Minibinder design against an archaeal ATP-binding cassette protein

A tyrosine on a target helix marked the middle of this site, with hydrophobic side chains, an aspartate and two loops around it. The target was an ATP-binding cassette domain-containing protein from Thermoprotei, and the binder was a helical miniprotein of 74 residues. All structures and binding effects described here were computed, not measured.

Target sequence: MPRFRGAILSIEFVDLYAGYRRGDYVLKGINVRINNNTIILGPNGSGKTTLMRVVLGITVSKKGKILIDGLDVDSVRGLPGLVAANLPEIVVSSRLPVKHVASYYLDILGGDYEYFRDLVGRLGGAEVLEKRLHELSAGLRKIVLNAIALATKAKYVLLDEPFENLDPARRVAMLKEILGVRGIKVMDTHVTWLLKALPDWDTYLMVEGSIYGPLKPGELEELKVSRELVRDVRITIKLKTGDVYLSKLSGTPLTSLESLDKLYEVLAWRY

Starting binder sequence: MMISERLERLLDRLMAKEEPNPDDFVHLLRLALYPVGDEDLIARLQERIAAAPGLTPEQKAEVAERFAEIRRRH

Backbone model:
């Protein structure tokens, strides 16, 4: 059993570049230390899913370092109970019923199948366990993938868009389940409502392969986004199309964007 | 216990089923790709599946072909 005491308790990215083709990096110099529950907020295409994938080894190329509790990620990849994720690449495309997919996965990771079964039953219904993943709606598939990740009881749980395709009642129930498991949760999303729900979490902004922060949700709620350079700029976001500034003084309130996908529309609108 | 040892033990259980199912073995190989990604482990698991007494030659070929397709899609 690896020792978690006596090492830095974090996931740390050190000058990380990562992508799916040689020389074409989606992640571009990531320097971040995650040691608490975290939201990674960014538009689709910003690299947030890639950040989680690289931790699980699902990228073609990488340079820089990823340290989990101070140890190189590649040296701890075979340890159960350290990192889990809701990424479909791990379990999707199986012809097996959900119950077998989850049972085998949780067995090798040292997870809790009964927790998985109960969660799926409460949010999706017991019949989901007998179906195959491709037979499920997008929302039910998300519930299954989230439940598998949570049931691992891993020290770090990486959740890519955990509320996508869920109706409002299921979003509330799923958030309660996420908050109820131990471990550090790292959630990525493009929607801003989580900021109000999770005021004590650390938040990073991710745009065009770069990361900014950390900020608390309360700090983000006060910031406005603009092409106009004003005094007291808090964060300068460097885009291919030119710099964008976050300040309390000028522009569109960042949290007024229901989805960060709208960021580019607002920045194109100067009138 | 390491994930590689757990995968080997899972394979033991799948091979012990009265009617072994090719879908189980394809899925086991998929699990070896992402949590671990150890090519020596994958090769050992493939050898053990190829020697499995409960699978017909046609089923063994099916497992090998389906896993090769999964690897090509990466």
């Amino acid at each position: 059993m690896p020792r978690f005491r006596g090492a830095i308790l974090s996931i740390e990215f050190v000058d990380l570049y990562a992508g799916y083709r040689r020389g074409d990096y989606v992640l571009k110099g990531i320097n971040v230390r995650i040691n608490n529950n975290t939201i990674i907020l960014g538009p689709n295409g910003s690299g947030k899913t890639t950040l989680m994938r690289v931790v699980l080894g699902i990228t073609v190329s990488k340079k820089g370092k990823i340290l989990i509790d101070g140890l190189d990620v590649d040296s701890v990849r075979g340890l159960p109970g350290l990192v889990a994720a809701n990424l479909p690449e791990i379990v999707v495309s199986s012809r097996l019923p959900v119950k077998h997919v989850a049972s085998y996965y949780l067995d090798i990771l040292g997870g809790d199948y009964e927790y998985f079964r109960d969660l799926v039953g409460r949010l999706g219904g017991a019949e989901v366990l007998e179906k195959r993943l491709h037979e499920l709606s997008a929302g039910l598939r998300k519930i299954v993938l989230n439940a598998i990740a949570l049931a691992t009881k891993a020290k770090y749980v990486l959740l890519d868009e955990p509320f996508e395709n869920l109706d409002p009642a299921r979003r509330v129930a799923m958030l309660k389940e996420i908050l109820g498991v131990r471990g550090i949760k790292v959630m990525d999303t493009h929607v801003t409502w989580l900021l109000k729900a999770l005021p004590d979490w650390d938040t990073y902004l991710m745009v065009e392969g770069s990361i900014y922060g950390p900020l608390k949700p309360g700090e983000l709620e006060e910031l406005k986004v603009s092409r106009e350079l004003v005094r007291d700029v808090r964060i300068t976001i460097k885009l291919k199309t030119g710099d964008v500034y976050l300040s309390k003084l000028s522009g569109t309130p960042l949290t007024s964007l229901e989805s960060l996908d709208k960021l580019y529309e607002v920045l194109a609108w100067r009138y | 216990m390491m994930i590689s040892e757990r995968l080997e033990r899972l394979l033991d259980r799948l091979m012990a089923k009265e009617e072994p199912n090719p879908d189980d073995f394809v899925h086991l190989l998929r699990l070896a790709l992402y949590p671990v990604g150890d090519e020596d482990l994958i090769a050992r698991l493939q050898e053990r599946i190829a020697a499995a007494p409960g699978l017909t030659p046609e089923q063994k070929a099916e497992v090998a072909e389906r896993f090769a397709e999964i690897r090509r899609r990466h």

Every swap was made in the binder, on the best design so far, called the template.

Trial 1. Ile3 to Phe was predicted to destabilize the complex severely. Ile3, in the first helix, had made a backbone hydrogen bond to target Gly78 and nestled against Leu79, Pro80 and Leu109. Phenylalanine reached target Ile108 but lost the bond, Leu79 and Pro80, while binder Met2 left Gly78. The ring was probably too bulky to let the backbones meet.

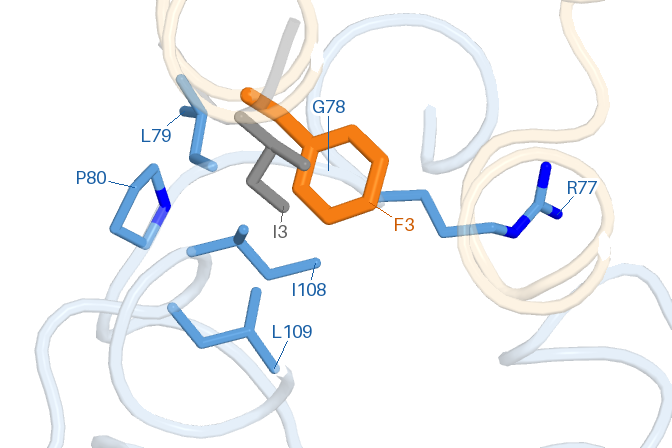
Ile3 to Phe near target Gly78, Leu79 and Pro80, with the old side chain gray, the new one orange and target residues blue. Throughout, dashed lines are the polar contacts of just the one model drawn; the text goes by what most predictions agree on, which may be fewer bonds.

Trial 2. Arg13 to His, Asp24 to Ile and Arg66 to Tyr came out far behind in the prediction. The variant had no reliable placement on the target. The swaps removed the side chains that had formed a salt bridge with target Asp107 and a hydrogen bond with Tyr104, but their separate effects were unknown.

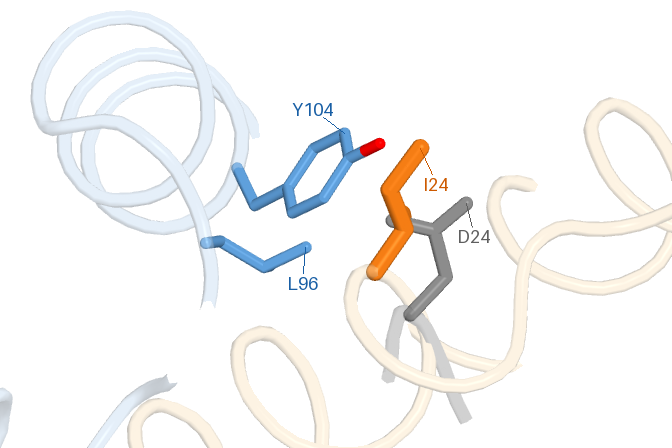
Asp24 to Ile near target Leu96 and Tyr104, with the variant laid onto the template's pose.

Trial 3. His74 to Met left the modelled interaction essentially unchanged. Neither side chain at the binder's C-terminus kept steady contact with the target, and the swap was dropped.

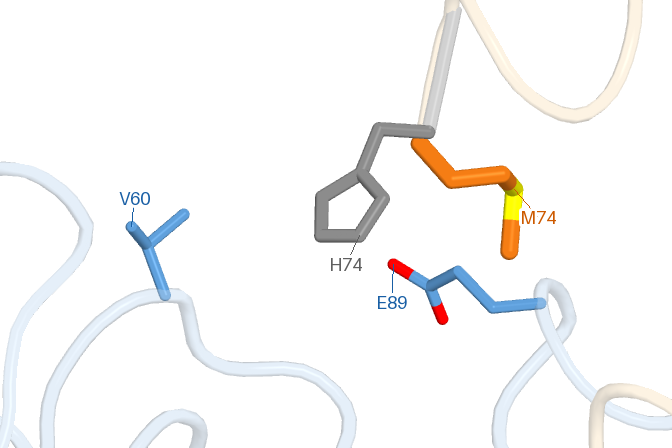
His74 to Met, with target Val60 and Glu89.

Trial 4. Glu18 to Pro, His27 to Gln and Arg66 to Gln came out ahead in the prediction and became the template. In the second helix, Gln27 kept histidine's packing against target Leu96, Val101 and Tyr104 and added a hydrogen bond to Ser94. The fourth-helix swap at 66 removed a positive charge beside target Arg95, which now paired with binder Glu62. Loop position 18 had no lasting contact either way. Both the new bonds and the relieved repulsion could have helped.

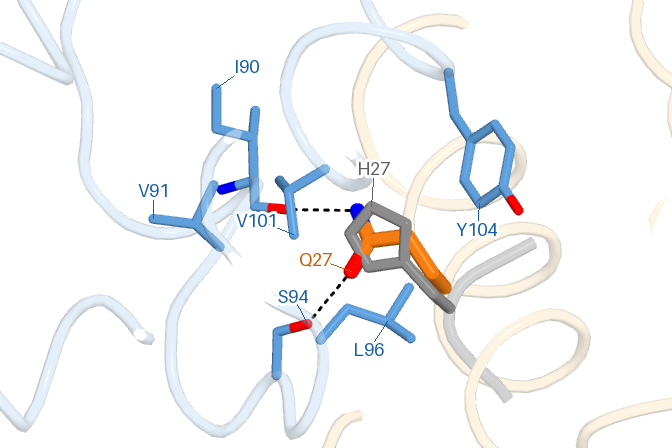
His27 to Gln among target Ser94, Leu96, Val101 and Tyr104.

Trial 5. With Asp24 to Met, Tyr34 to Lys and Gln66 to Phe, the modelled interaction got much weaker. No trustworthy binding arrangement emerged. Methionine could not replace aspartate's hydrogen bond to target Tyr104, and lysine lacked the ring that had rested on target Ile58 and Glu89. Any of the swaps might have been responsible.

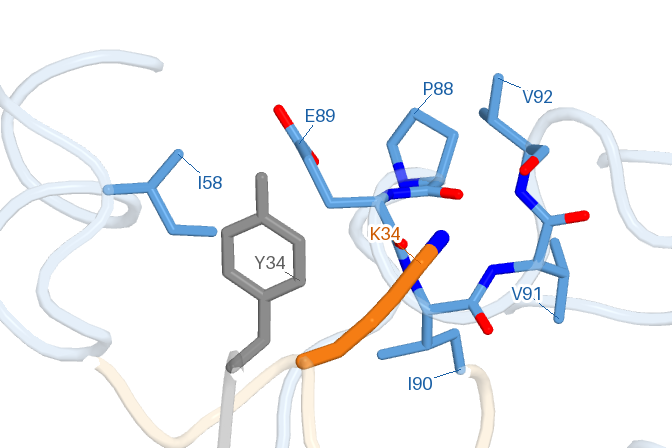
Tyr34 to Lys near target Ile58, Glu89 and Ile90, with the variant laid onto the template's pose.

Trial 6. Met1 to Glu made no appreciable difference to the prediction. Both residues merely grazed target Pro80, and the template stayed as it was.

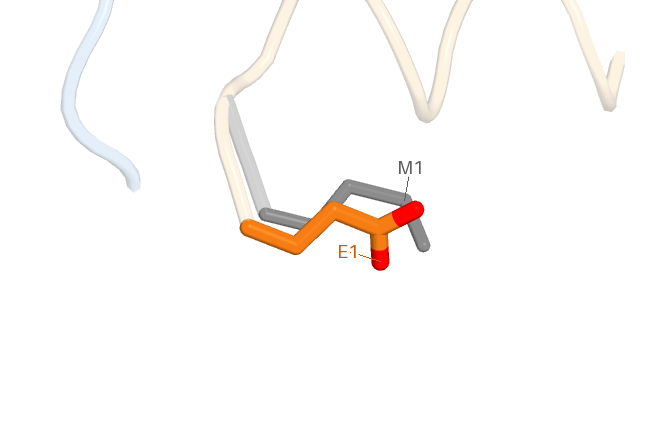
Met1 to Glu, with no target residue close enough to draw.

Trial 7. Ile3 to Val, Leu14 to Pro and Asn21 to Ser were predicted to destabilize the complex greatly. Valine kept the backbone bond to target Gly78 but no longer reached Leu79, and Ser21 lost a faint contact with Leu96. Binder positions 10 and 14 both came off target Tyr104, and Arg30 lost its bond to Glu89, despite new packing by binder Leu28 and Tyr34. Proline plausibly distorted the first helix, though it was not tested alone.

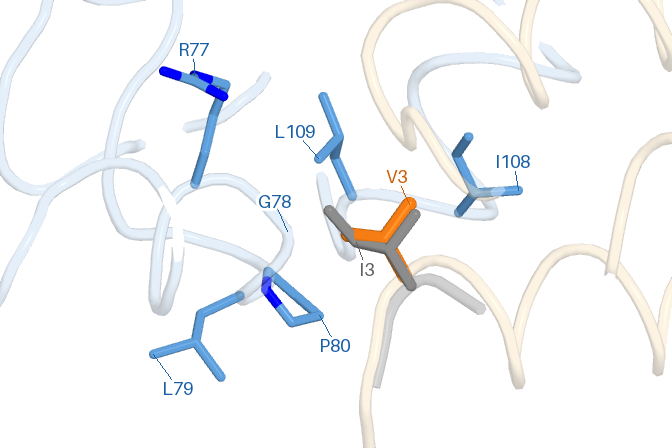
Ile3 to Val near target Gly78, Leu79, Pro80 and Leu109.

Trial 8. The modelled interaction got weaker with Asp23 to Ile and Gln27 to Thr. Ile23, in the second helix, lay against target Arg95 and Leu96 as aspartate had, but without a complementary charge. Thr27 kept only Leu96, apparently too short to reach target Ser94, Val101 and Tyr104. Binder Glu62 also lost its salt bridge to Arg95.

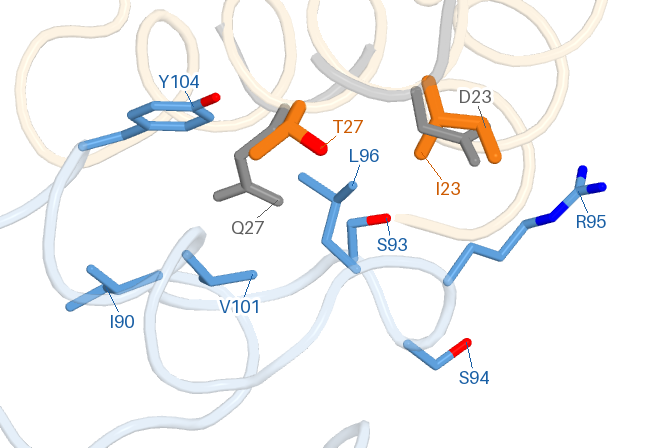
Gln27 to Thr and Asp23 to Ile near target Ser94, Arg95, Leu96 and Tyr104.

Trial 9. Asp24 to Leu, Arg30 to His and Gln66 to Glu came out behind in the prediction. Leu24 packed against target Leu96 and Tyr104 but gave up the hydrogen bond to the tyrosine. His30 preserved arginine's bonds to the backbone of target Glu89 and Val92 while losing contact with Ile90 and Val91. Glu66 gained a salt bridge to target Arg95, which apparently did not offset the losses.

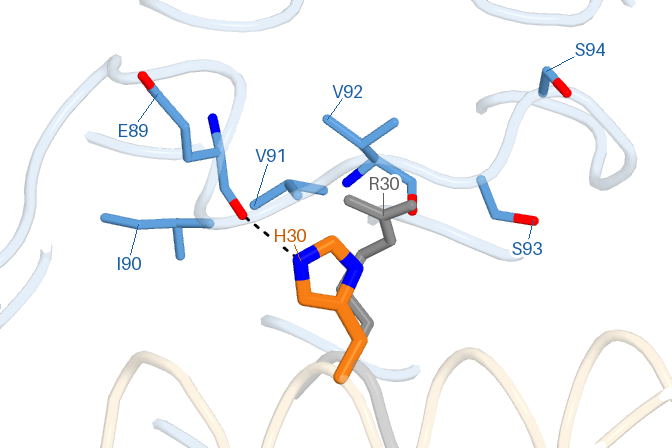
Arg30 to His beside target Glu89, Ile90, Val91 and Val92.

Trial 10. Arg6 to Glu weakened the modelled interaction sharply. This first-helix arginine had spanned target Pro80 and Ile108, whereas glutamate touched only Ile108. The lost reach may have mattered, as may placing a negative charge near target Asp107.

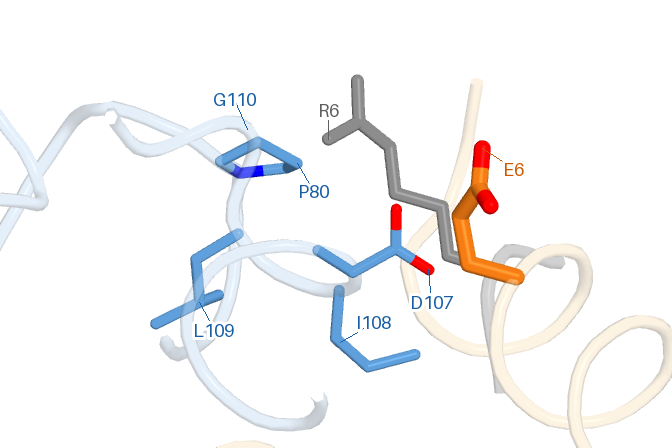
Arg6 to Glu near target Pro80, Asp107 and Ile108.

Trial 11. Val36 to Trp and Glu62 to Tyr finished level with the template in the prediction and were not kept. Valine, in the second helix, had only brushed target Arg77. Tryptophan bonded to that residue's backbone and also packed against Ile108 and Leu109. Tyr62 exchanged the salt bridge with target Arg95 for a hydrogen bond. A gain and a loss may have cancelled, or neither mattered much.

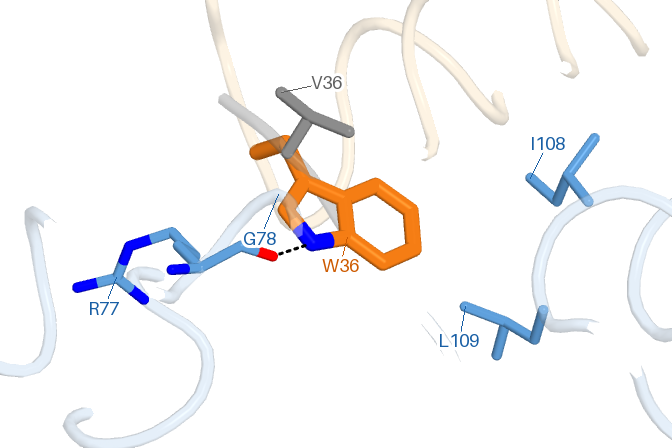
Val36 to Trp near target Arg77, Ile108 and Leu109.

Trial 12. Pro35 to Asn was predicted to stabilize the complex and was carried forward. Proline had made only glancing contact with target Arg77 and Tyr105, while asparagine settled against Ile108. Restoring a backbone NH may also have eased strain in the second helix.

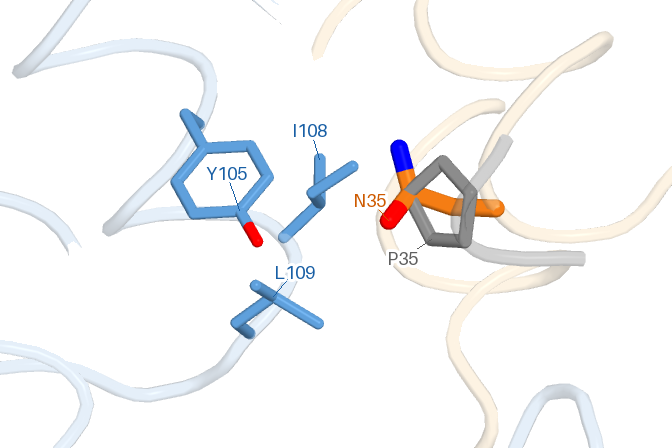
Pro35 to Asn near target Tyr105, Ile108 and Leu109.

Trial 13. Met1 to Glu and Gln27 to Tyr made the modelled interaction stronger, and both entered the template. Gln27 had been bonding to target Ser94 and touching Leu96. Tyrosine instead filled the space among target Val91, Val92, Ser93, Leu96, Val101 and Tyr104, hydrogen bonding to the backbone of Val91 and Val101. Binder Asn35 gained a backbone partner in target Ile90, while Arg6 lost one in Asp107. Because Glu1 alone had been neutral in trial 6, the gain most likely came from tyrosine, whose ring and hydroxyl suited a greasy pocket edged with polar backbone.

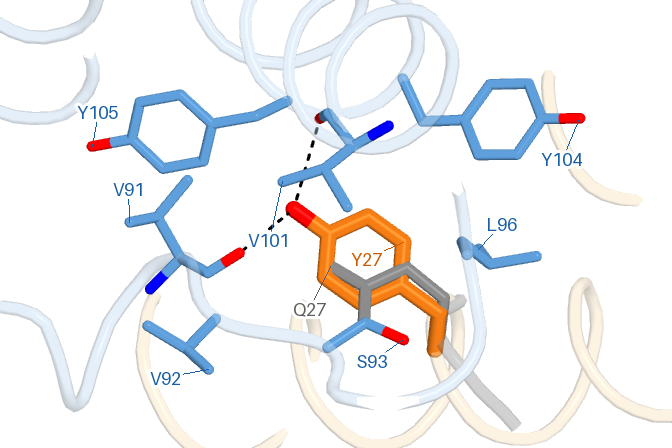
Gln27 to Tyr among target Val91, Val92, Leu96, Val101 and Tyr104.

Trial 14. Asn21 to Gln and Val36 to Leu had little predicted effect and were dropped. Gln21 lost a marginal contact with target Leu96, and Leu36 only skimmed Arg77 and Gly78. Binder Arg6 traded its contact with target Pro80 for the backbone bond to Asp107, and Tyr27 slipped off Val92.

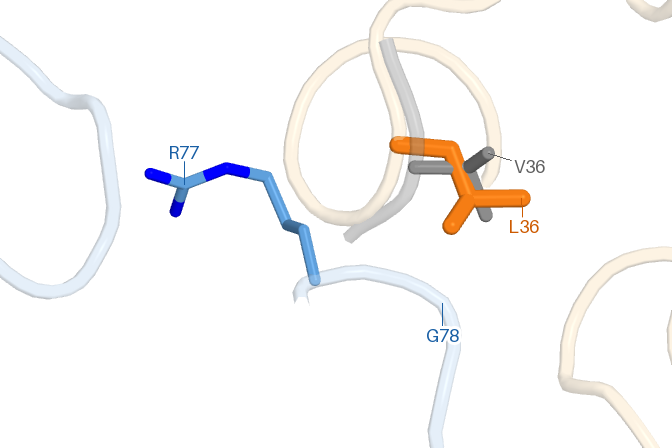
Val36 to Leu beside target Arg77 and Gly78.

Trial 15. Arg13 to Phe, Lys17 to Gln and Asp23 to Gly fell far behind in the prediction. Phe13 gave up the salt bridge to target Asp107 and packed against Leu96, His100 and Tyr104. Gln17 lost lysine's hydrogen bond to Tyr104, and Gly23 exchanged contact with target Arg95 and Leu96 for a backbone bond to Ser93. The binder shifted, pulling Ile3 off target Gly78. The original polar contacts had probably helped hold it in register.

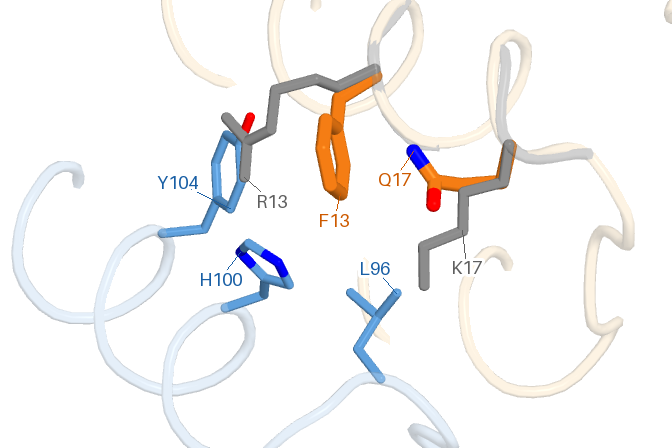
Arg13 to Phe and Lys17 to Gln near target Leu96, His100 and Tyr104, with the old binder laid onto the new pose.

The best design overall came from trial 13. It carried Met1 to Glu, Glu18 to Pro, His27 to Tyr, Pro35 to Asn and Arg66 to Gln, and came out far ahead of the start in the prediction, with a confidently modelled interface.

Final binder sequence: EMISERLERLLDRLMAKPEPNPDDFVYLLRLALYNVGDEDLIARLQERIAAAPGLTPEQKAEVAEQFAEIRRRH

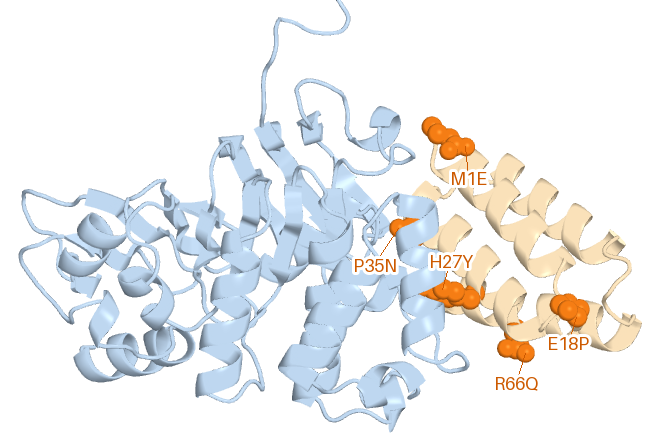
The final complex, with the target pale blue, the binder pale orange and side chains that differ from the start as orange spheres.

The predictions favored covering target Tyr104 and Ile108 with binder leucines at 7, 10, 14 and 31, and filling the neighboring pocket with tyrosine at 27. Isoleucine at 3 suited the target's Gly78 loop, with arginine at 6 alongside and asparagine preferred to proline at 35. The best design also kept Arg13 for target Asp107, Lys17 and Asp24 for Tyr104, Arg30 and Tyr34 for the stretch from Glu89 to Val92, and a neutral Gln66 beside Arg95, although these positions were only varied in combination.

The clearest predicted penalties came from phenylalanine at 3 and glutamate at 6. Proline at 14, threonine at 27 and hydrophobic replacements at 13 or 24 appeared only in variants that fell behind, so the predictions favored avoiding them, with less certainty. Swaps at the chain ends and at 36 offered no evident gain.